# Fitting a nanobody to the loops of HPr

How does a binder grip a surface where a leucine and a proline lie among charged side chains and exposed backbone? It must cover the greasy groups while giving the polar ones partners to replace the water they lose. That is the problem at this site on HPr, the phosphocarrier protein of the phosphotransferase system, from Bacillota.

The target sequence: MVAKKVMLNNREGLHVRPAGLFSNEMQKFLSDVWVCHKEAAVSGKSIMNLIAAGIQCGDEVEIRCSGPDEEEALSRAVELIESGLGEAGGGRV

The starting nanobody: QLQLVESGGGLVQAGGSMRLSCAASRNVADPYAGWHRQAPGKQRELVAKIRDDETYYADSVKGRFTISRDNTKNTVYLQMNSLKVEDTAVYYCAAYEPSSLSSYWGQGTQVTVSS

Folding the sequences together gives this model.
Amino acid sequence: MVAKKVMLNNREGLHVRPAGLFSNEMQKFLSDVWVCHKEAAVSGKSIMNLIAAGIQCGDEVEIRCSGPDEEEALSRAVELIESGLGEAGGGRV
Amino acid sequence: QLQLVESGGGLVQAGGSMRLSCAASRNVADPYAGWHRQAPGKQRELVAKIRDDETYYADSVKGRFTISRDNTKNTVYLQMNSLKVEDTAVYYCAAYEPSSLSSYWGQGTQVTVSS
């Protein structure tokens, strides 16, 4: 298992569009992907669970990946979040 | 310890078919299984995965490749049809047991598609 903390900077939080992009990209990995916020962990491959997690702009989350391609999955997940999940003005490198 | 052994790779002409097999050395409870590939100079990518009866395919192989599993033989298959030169890569079998957080890779098998 590998893990990294990353800040979400999307102005509207992890809403349907960024959650959908994230979950679709995580489906490309065999490993489990978890998004940990406060005391909850939700599947990074479930758009509904990501939305329900209530992650807001400026929230820090921990991404945890477990599986054969866990390092690749973590690297991609962090890259996606840091790039703003497809939204202008939300992401900084 | 679990070992995964791939077989079935080799040289094939474009438009042809090939079936890869991945045999596990023991029964694997509650496994995800999948096939990755790595072409020269490229990152390793997931091609197909299966858990229970749920499957996933990369967009580049949808409609051409089929993943399946025979639990009586502890074996996962990848049927590759309508092969293209860009399918040339080393194909790796992988398995993951979520209950034990255990991950496994095969040694890889070369698939070469010639035009």
């Amino acid at each position: 298992m590998v893990a990294k903390k990353v800040m979400l900077n999307n102005r509207e939080g992890l809403h349907v569009r960024p959650a959908g992009l994230f979950s679709n990209e995580m489906q490309k990995f065999l490993s489990d992907v978890w998004v940990c916020h406060k005391e909850a962990a939700v599947s990074g491959k479930s758009i509904m669970n990501l939305i329900a997690a209530g992650i807001q702009c400026g929230d820090e989350v921990e991404i945890r990946c477990s599986g054969p391609d866990e390092e690749e999955a973590l690297s991609r997940a962090v890259e996606l979040i840091e790039s703003g999940l497809g939204e202008a003005g939300g992401g900084r490198v | 310890q679990l070992q995964l052994v791939e077989s079935g790779g080799g040289l094939v002409q474009a438009g042809g078919s090939m079936r890869l097999s991945c045999a596990a050395s023991r029964n694997v409870a509650d496994p995800y299984a999948g096939w990755h590939r790595q072409a020269p100079g490229k990152q390793r990518e997931l091609v197909a995965k299966i858990r229970d009866d749920e499957t996933y395919y990369a967009d580049s192989v949808k409609g051409r490749f089929t993943i399946s599993r025979d639990n009586t033989k502890n074996t996962v298959y990848l049927q590759m049809n309508s092969l293209k030169v860009e399918d040339t890569a080393v194909y790796y079998c992988a398995a993951y047991e979520p209950s034990s957080l255990s991950s496994y890779w095969g040694q890889g098998t070369q698939v070469t598609v010639s035009s």

Nothing here is measured: both structures and outcomes come from a prediction model. Residues are numbered sequentially along each chain, not by an antibody scheme, and belong to the nanobody unless marked as HPr's. Each round mutates the reference, the best design so far, and is judged against it.

## Pro31→Lys + Ala95→Ile

Pro31 in CDR1 has no steady target contact, and Ala95 in CDR3 only grazes HPr Leu30 and Pro68. With lysine and isoleucine there, in which direction does binding change, if any?

Upward: predicted binding improves, and this variant becomes the reference. Lys31 makes no lasting contact, and Ile95 just brushes HPr Pro68. The hydrogen bond to HPr Asp32 passes from Tyr32 to Tyr96, suggesting an indirect effect that cannot be assigned to either mutation.

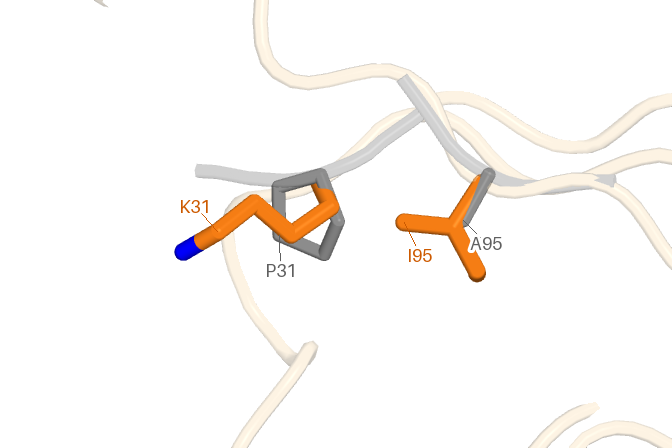
Pro31→Lys + Ala95→Ile, with old side chains gray and new ones orange; HPr residues, blue in close-ups, are too distant to appear here. In every panel, a dashed line is a polar contact in that particular model; the text follows the consensus of the predictions, so the two can differ.

## Tyr56→Trp

Tyr56 in CDR2 rests against HPr Gln27 and Lys28. What is tryptophan likely to do to binding?

Likely enhance it, the model predicts, and Trp56 joins the reference. It lies against the same residues, while framework Leu46 gains contact with HPr Leu30. The larger ring may cover more of the glutamine and lysine carbon chains.

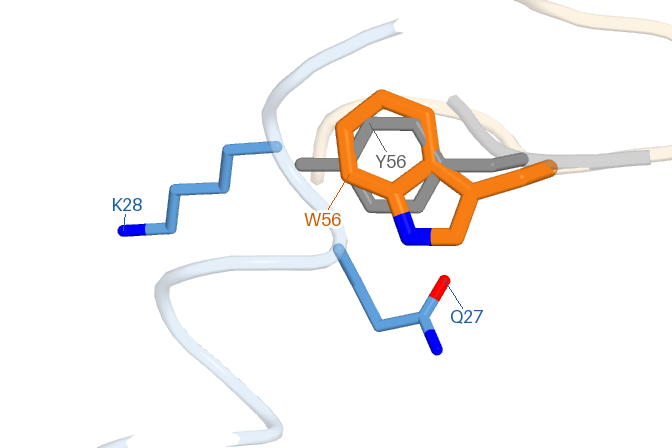
Tyr56→Trp beside HPr Gln27 and Lys28.

## Tyr32→Ile + Lys49→Ser

Tyr32 in CDR1 and Lys49 in CDR2 both press against HPr Leu30. Though near the like charge of HPr Lys45, Lys49 also hydrogen-bonds to HPr's Gln27 side chain and Gln27 and Phe29 backbone. Which way does affinity move with isoleucine and serine?

Sharply downward in the prediction, so the reference stands. No reliable bound arrangement emerges. Serine is probably too short for lysine's hydrogen bonds, though losing the ring could matter too.

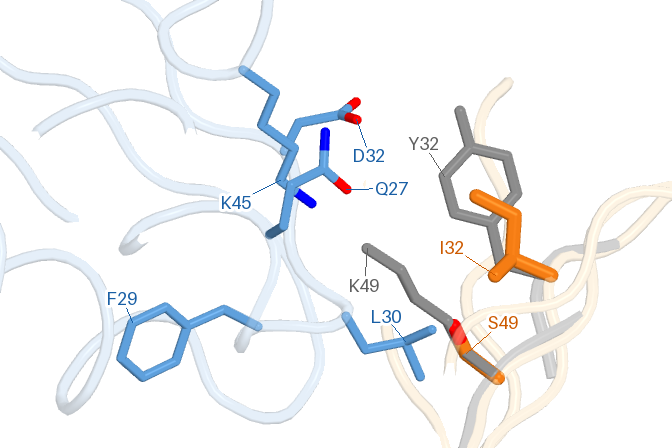
Tyr32→Ile + Lys49→Ser overlaid on the reference pose, with HPr Gln27, Phe29, Leu30, Asp32 and Lys45.

## Tyr96→His + Ser103→Thr

In CDR3, Tyr96 spans HPr Leu30, Asp32 and Ser66 through Pro68, hydrogen-bonding to that aspartate and serine. Ser103 bonds to HPr's Gly67 backbone and touches its Pro68. Do histidine and threonine shift binding in either direction?

Downward: computed binding deteriorates greatly, and neither is kept. The model cannot place this variant with confidence. Histidine may lack reach, or threonine's methyl group may crowd the target loop.

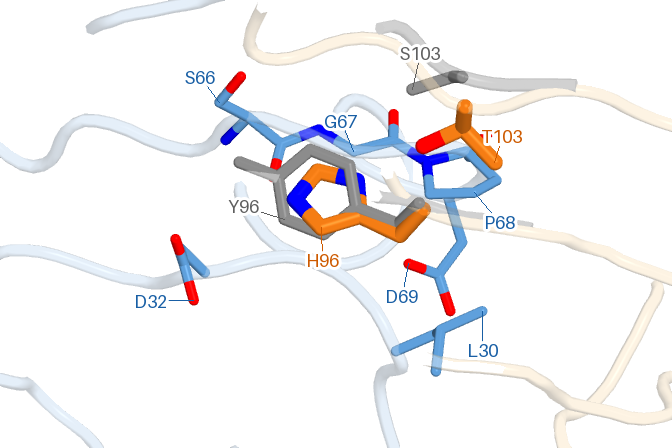
Tyr96→His + Ser103→Thr overlaid on the reference pose, with HPr Leu30, Asp32 and Ser66 through Asp69.

## Tyr32→Val + Ala33→Met + Trp56→Tyr

Tyr32 leans on HPr Leu30, which its CDR1 neighbour Ala33 skims, and Trp56 covers HPr Gln27 and Lys28. What are these mutations likely to do to binding?

Likely diminish it severely, by the prediction, leaving the reference unchanged. With the docking uncertain, blame is hard to assign. Tyr56 supports a complex in earlier designs, so suspicion falls more on the CDR1 pair.

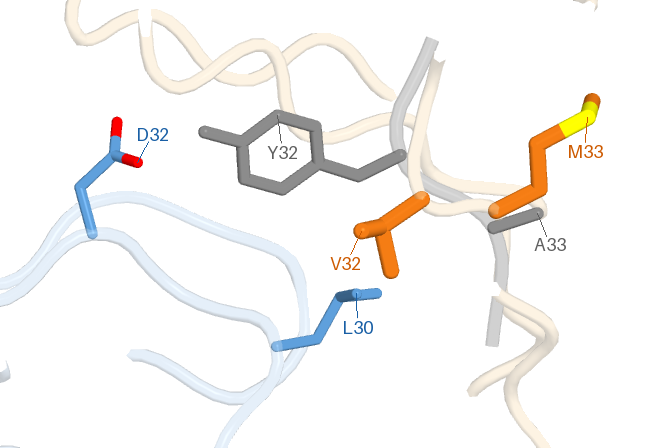
Tyr32→Val + Ala33→Met with HPr Leu30 and Asp32.

## Ile95→Ala

Ile95 has only glancing contact with HPr Pro68. Where does affinity move when alanine returns?

Essentially nowhere; predicted affinity stays put, and the reference keeps Ile95. Ala95 grazes HPr Leu30 and Pro68, and Tyr96 loses its hydrogen bond to HPr Asp32. Neither that bond nor isoleucine's bulk seems important here.

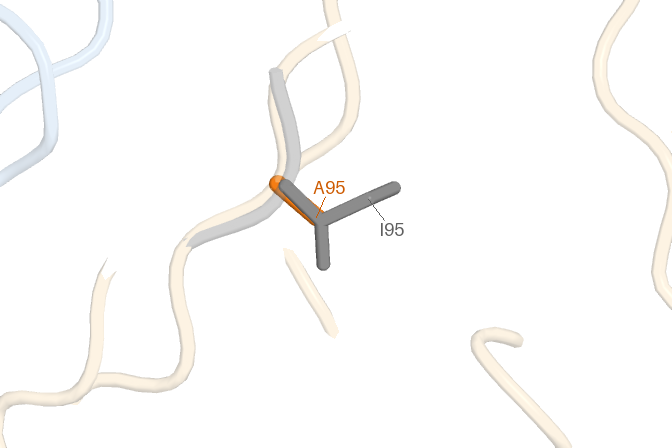
Ile95→Ala, with no HPr residue near enough to draw.

## Trp56→Glu + Leu101→Asp

Trp56 lies over HPr Gln27 and Lys28, while Leu101 in CDR3 lightly touches HPr Met1 and Ser66. With acids at both positions, which way does binding go, if it changes?

Downward: modelled binding deteriorates greatly, and the pair is dropped. No dependable complex is found. Glutamate might seem suited to a nearby lysine, but lost packing or the cost of dehydrating either acid could outweigh any attraction.

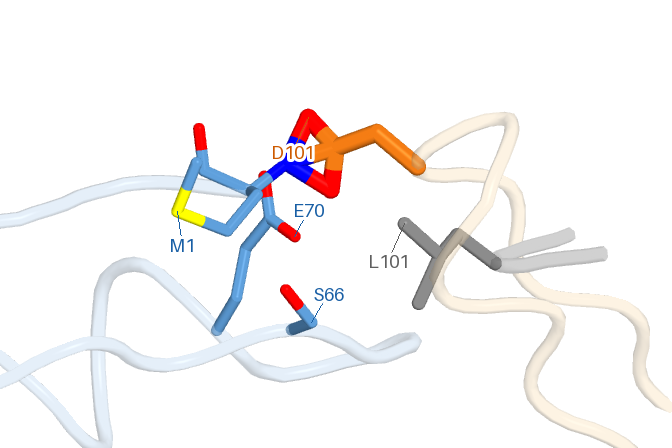
Leu101→Asp with HPr Met1, Ser66 and Glu70.

## Ala33→Ser + Ala94→Ser + Tyr96→Phe

Ala33 skims HPr Leu30, Ala94 in CDR3 sits against HPr Pro68, and Tyr96 hydrogen-bonds to HPr Asp32 and Ser66. What is adding two hydroxyls and removing another likely to do?

Likely diminish binding drastically, the model says, so the reference holds. The variant's placement is unresolved. Phenylalanine cannot make tyrosine's side-chain hydrogen bonds, and the serines may suit their nonpolar neighbours poorly; either could contribute.

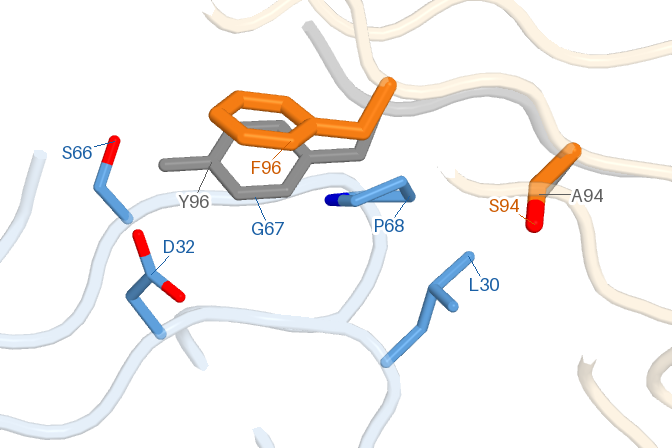
Ala94→Ser + Tyr96→Phe overlaid on the reference pose, with HPr Leu30, Asp32 and Ser66 through Pro68.

## Pro98→Ala

Pro98 in CDR3 scarcely reaches HPr Asp32. Which direction does affinity take with alanine?

Steeply downward, as computed, and proline stays. The model finds no convincing fit, which so faint a contact does not explain. Proline restricts the backbone, so it may hold CDR3 in a shape that presents Tyr96 and Ser103.

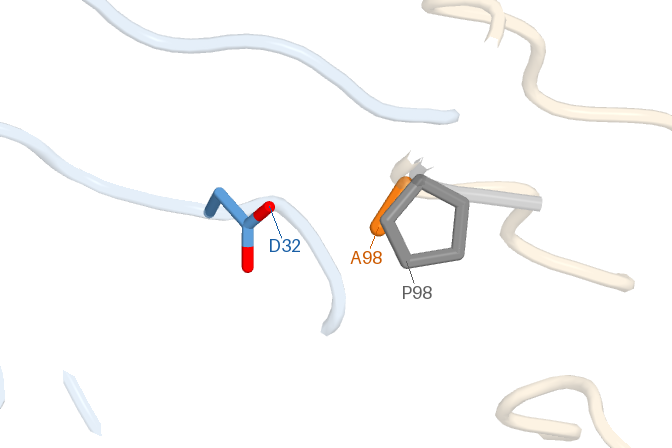
Pro98→Ala overlaid on the reference pose, with HPr Asp32.

## Val28→Ile

Val28 in CDR1 has no persistent contact with HPr. Does isoleucine push binding either way?

There is no clear change in predicted binding, and valine remains. Ile28 also stays clear of the target, so its extra carbon presumably has nothing there to cover.

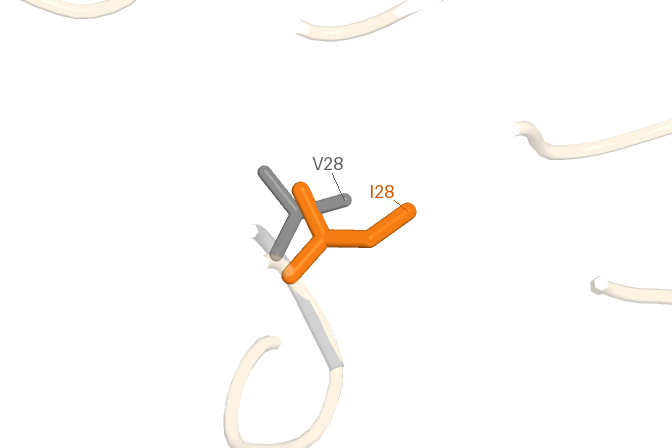
Val28→Ile, with no HPr residue near enough to draw.

## Trp56→Met + Ala94→Gly + Ser103→Met

Trp56 covers HPr Gln27 and Lys28. Ala94 and Ser103 meet HPr Pro68, with the serine also bonding to HPr's Gly67 backbone. What is this trio likely to do to binding?

Likely diminish it greatly, according to the model, and none is carried forward. No trustworthy complex results. Lost ring packing, a looser backbone at 94 and crowding at 103 are all plausible causes.

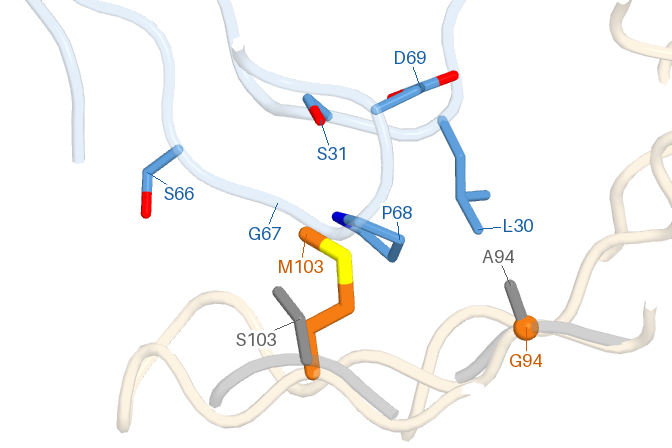
Ala94→Gly + Ser103→Met overlaid on the reference pose, with HPr Leu30, Ser31 and Ser66 through Asp69.

## Tyr32→Thr + Tyr96→Ser

Both tyrosines touch HPr Leu30, and Tyr96 extends across HPr Asp32 and Ser66 through Pro68. Which way does affinity move with smaller hydroxyl-bearing residues?

Far downward in the prediction, so both tyrosines stay. The bound geometry becomes uncertain. Short side chains probably cannot fill the rings' space or deliver hydroxyls to the same spots.

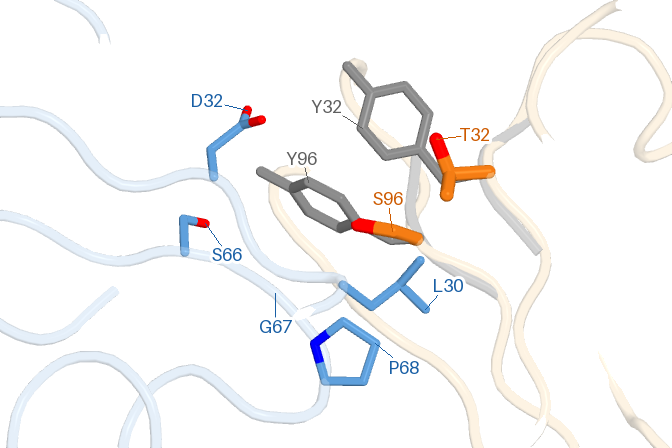
Tyr32→Thr + Tyr96→Ser overlaid on the reference pose, with HPr Leu30, Asp32 and Ser66 through Pro68.

## Lys31→Pro + Ala33→Leu + Ile95→Ala

Lys31 has no steady target partner, while Ala33 and Ile95 brush HPr Leu30 and Pro68, respectively. For this variant, what is the direction of any change in binding?

Upward: predicted binding improves, and all three mutations enter the reference. Pro31 makes no steady contact, and Leu33 and Ala95 touch HPr only lightly. Tyr32 regains packing and a hydrogen bond with HPr Asp32, while Tyr96 loses its bonds to that residue and to HPr's Ser66 backbone. Leucine may help position Tyr32, but it is not tested alone.

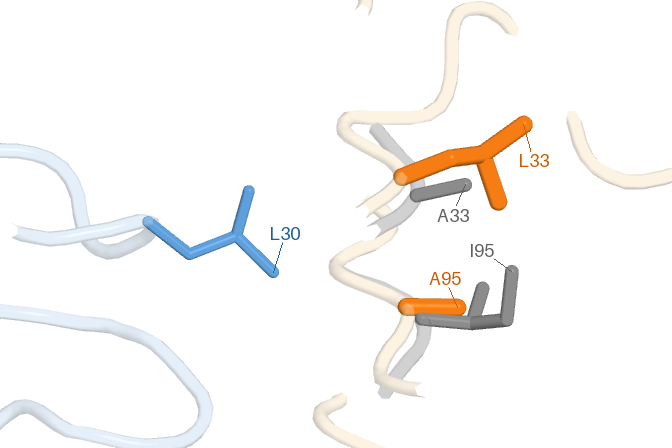
Ala33→Leu + Ile95→Ala with HPr Leu30.

## Trp56→Tyr + Leu101→Asp

Trp56 still rests on HPr Gln27 and Lys28, and Leu101 grazes HPr Ser66. What are tyrosine and aspartate likely to do to binding?

Likely diminish it sharply, the model predicts, and the reference is retained. No credible docking appears. Since earlier designs accommodate Tyr56, and both Asp101 variants fare badly, aspartate is the stronger suspect, perhaps because it disturbs CDR3.

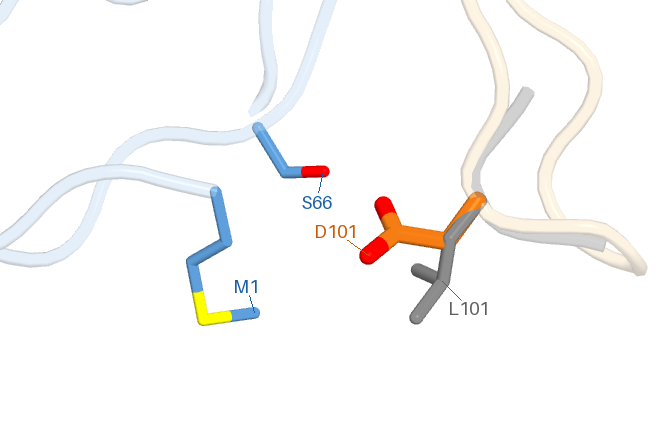
Leu101→Asp overlaid on the reference pose, with HPr Met1 and Ser66.

## Tyr96→Leu

Tyr96 now lies against HPr Asp32 and Ser66 through Pro68, hydrogen-bonding to the serine. Where does affinity move with leucine?

Far downward, as modelled, so tyrosine stays. This mutation alone leaves the complex unresolved. Hydrophobicity seems insufficient here: leucine offers neither a flat ring nor a hydroxyl.

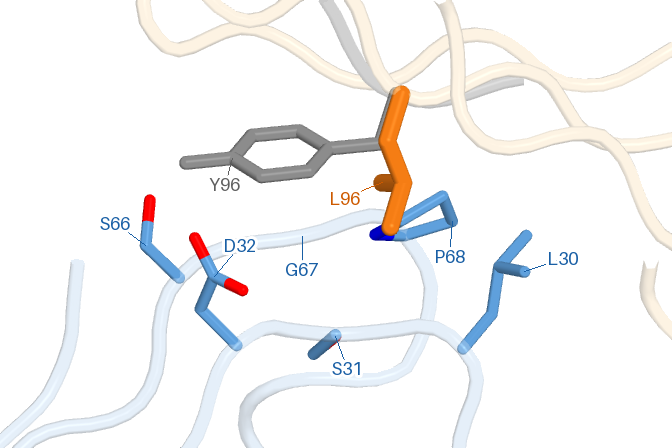
Tyr96→Leu overlaid on the reference pose, with HPr Leu30 through Asp32 and Ser66 through Pro68.

## Leu33→Tyr

Leu33 makes marginal contact with HPr Leu30. In which direction, if any, does tyrosine change binding?

Neither: computed binding is about the same, and leucine is kept. Tyr33 touches that target residue just as lightly, suggesting room for a ring but little reward for one.

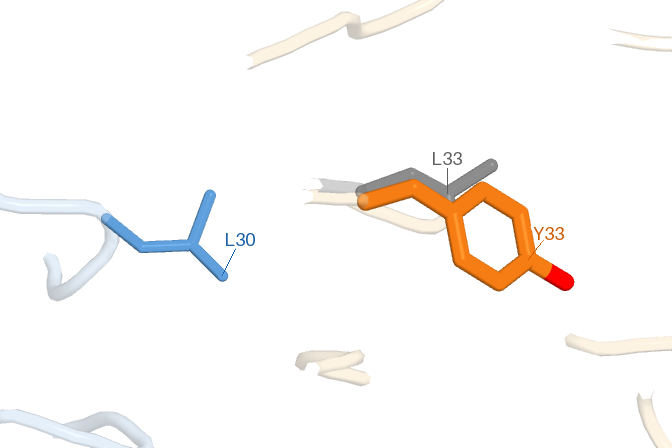
Leu33→Tyr beside HPr Leu30.

## Leu33→Gly + Tyr96→Val

Leu33 skims HPr Leu30, while Tyr96 bridges HPr Asp32 and the stretch leading to HPr Pro68. Which way does affinity move with glycine and valine?

Steeply downward in the prediction, and neither is adopted. The model settles on no reliable arrangement. Losing Tyr96 could suffice, as the leucine substitution there suggests, though glycine may also loosen CDR1.

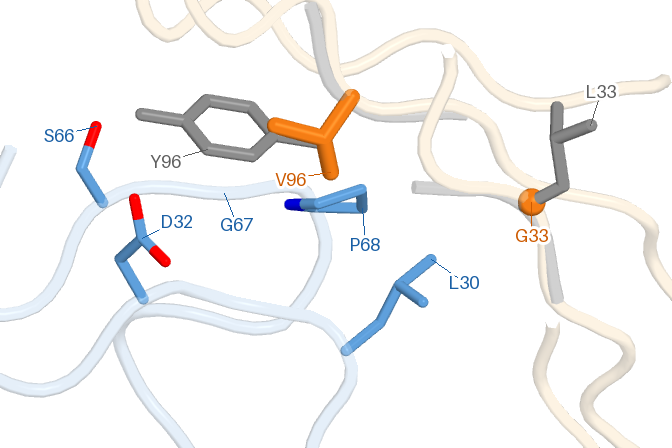
Leu33→Gly + Tyr96→Val overlaid on the reference pose, with HPr Leu30, Asp32 and Ser66 through Pro68.

## What HPr asks of a binder

The best design in the series comes from the Lys31→Pro + Ala33→Leu + Ile95→Ala round. It differs from the start only by Ala33→Leu + Tyr56→Trp, yet is predicted to bind far better, with a confidently modelled interface.

Its sequence: QLQLVESGGGLVQAGGSMRLSCAASRNVADPYLGWHRQAPGKQRELVAKIRDDETWYADSVKGRFTISRDNTKNTVYLQMNSLKVEDTAVYYCAAYEPSSLSSYWGQGTQVTVSS

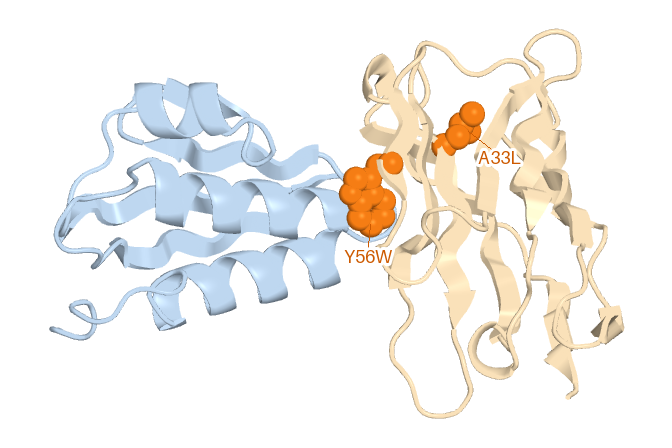
The final complex, with HPr pale blue, the nanobody pale orange and side chains that differ from the start as orange spheres.

The predictions favor nonpolar cover for HPr Leu30 and Pro68, edged with hydrogen bonds. Tyr32, His36, Leu46 and Lys49 surround the leucine, while Ala94, Tyr96, Ser103 and Trp105 enclose the proline. Lys49, Ser103 and Trp105 also bond to target backbone. In the framework, His36 bonds to HPr Asp69 and Arg44 forms a salt bridge with HPr Glu72, though no round tests them.

The clearest preferences, each supported by a single mutation, are tryptophan's broad ring at 56, tyrosine at 96 and proline at 98. Position 33 accepts leucine or tyrosine, and 28 and 95 tolerate the aliphatic swaps tried. Combined mutations suggest, less firmly, keeping tyrosine at 32, a long hydrogen-bond donor at 49, alanine at 94 and serine at 103. The predictions argue against shrinking the interface aromatics, placing an acid at 101, or assuming that a loop residue with little target contact is free to change.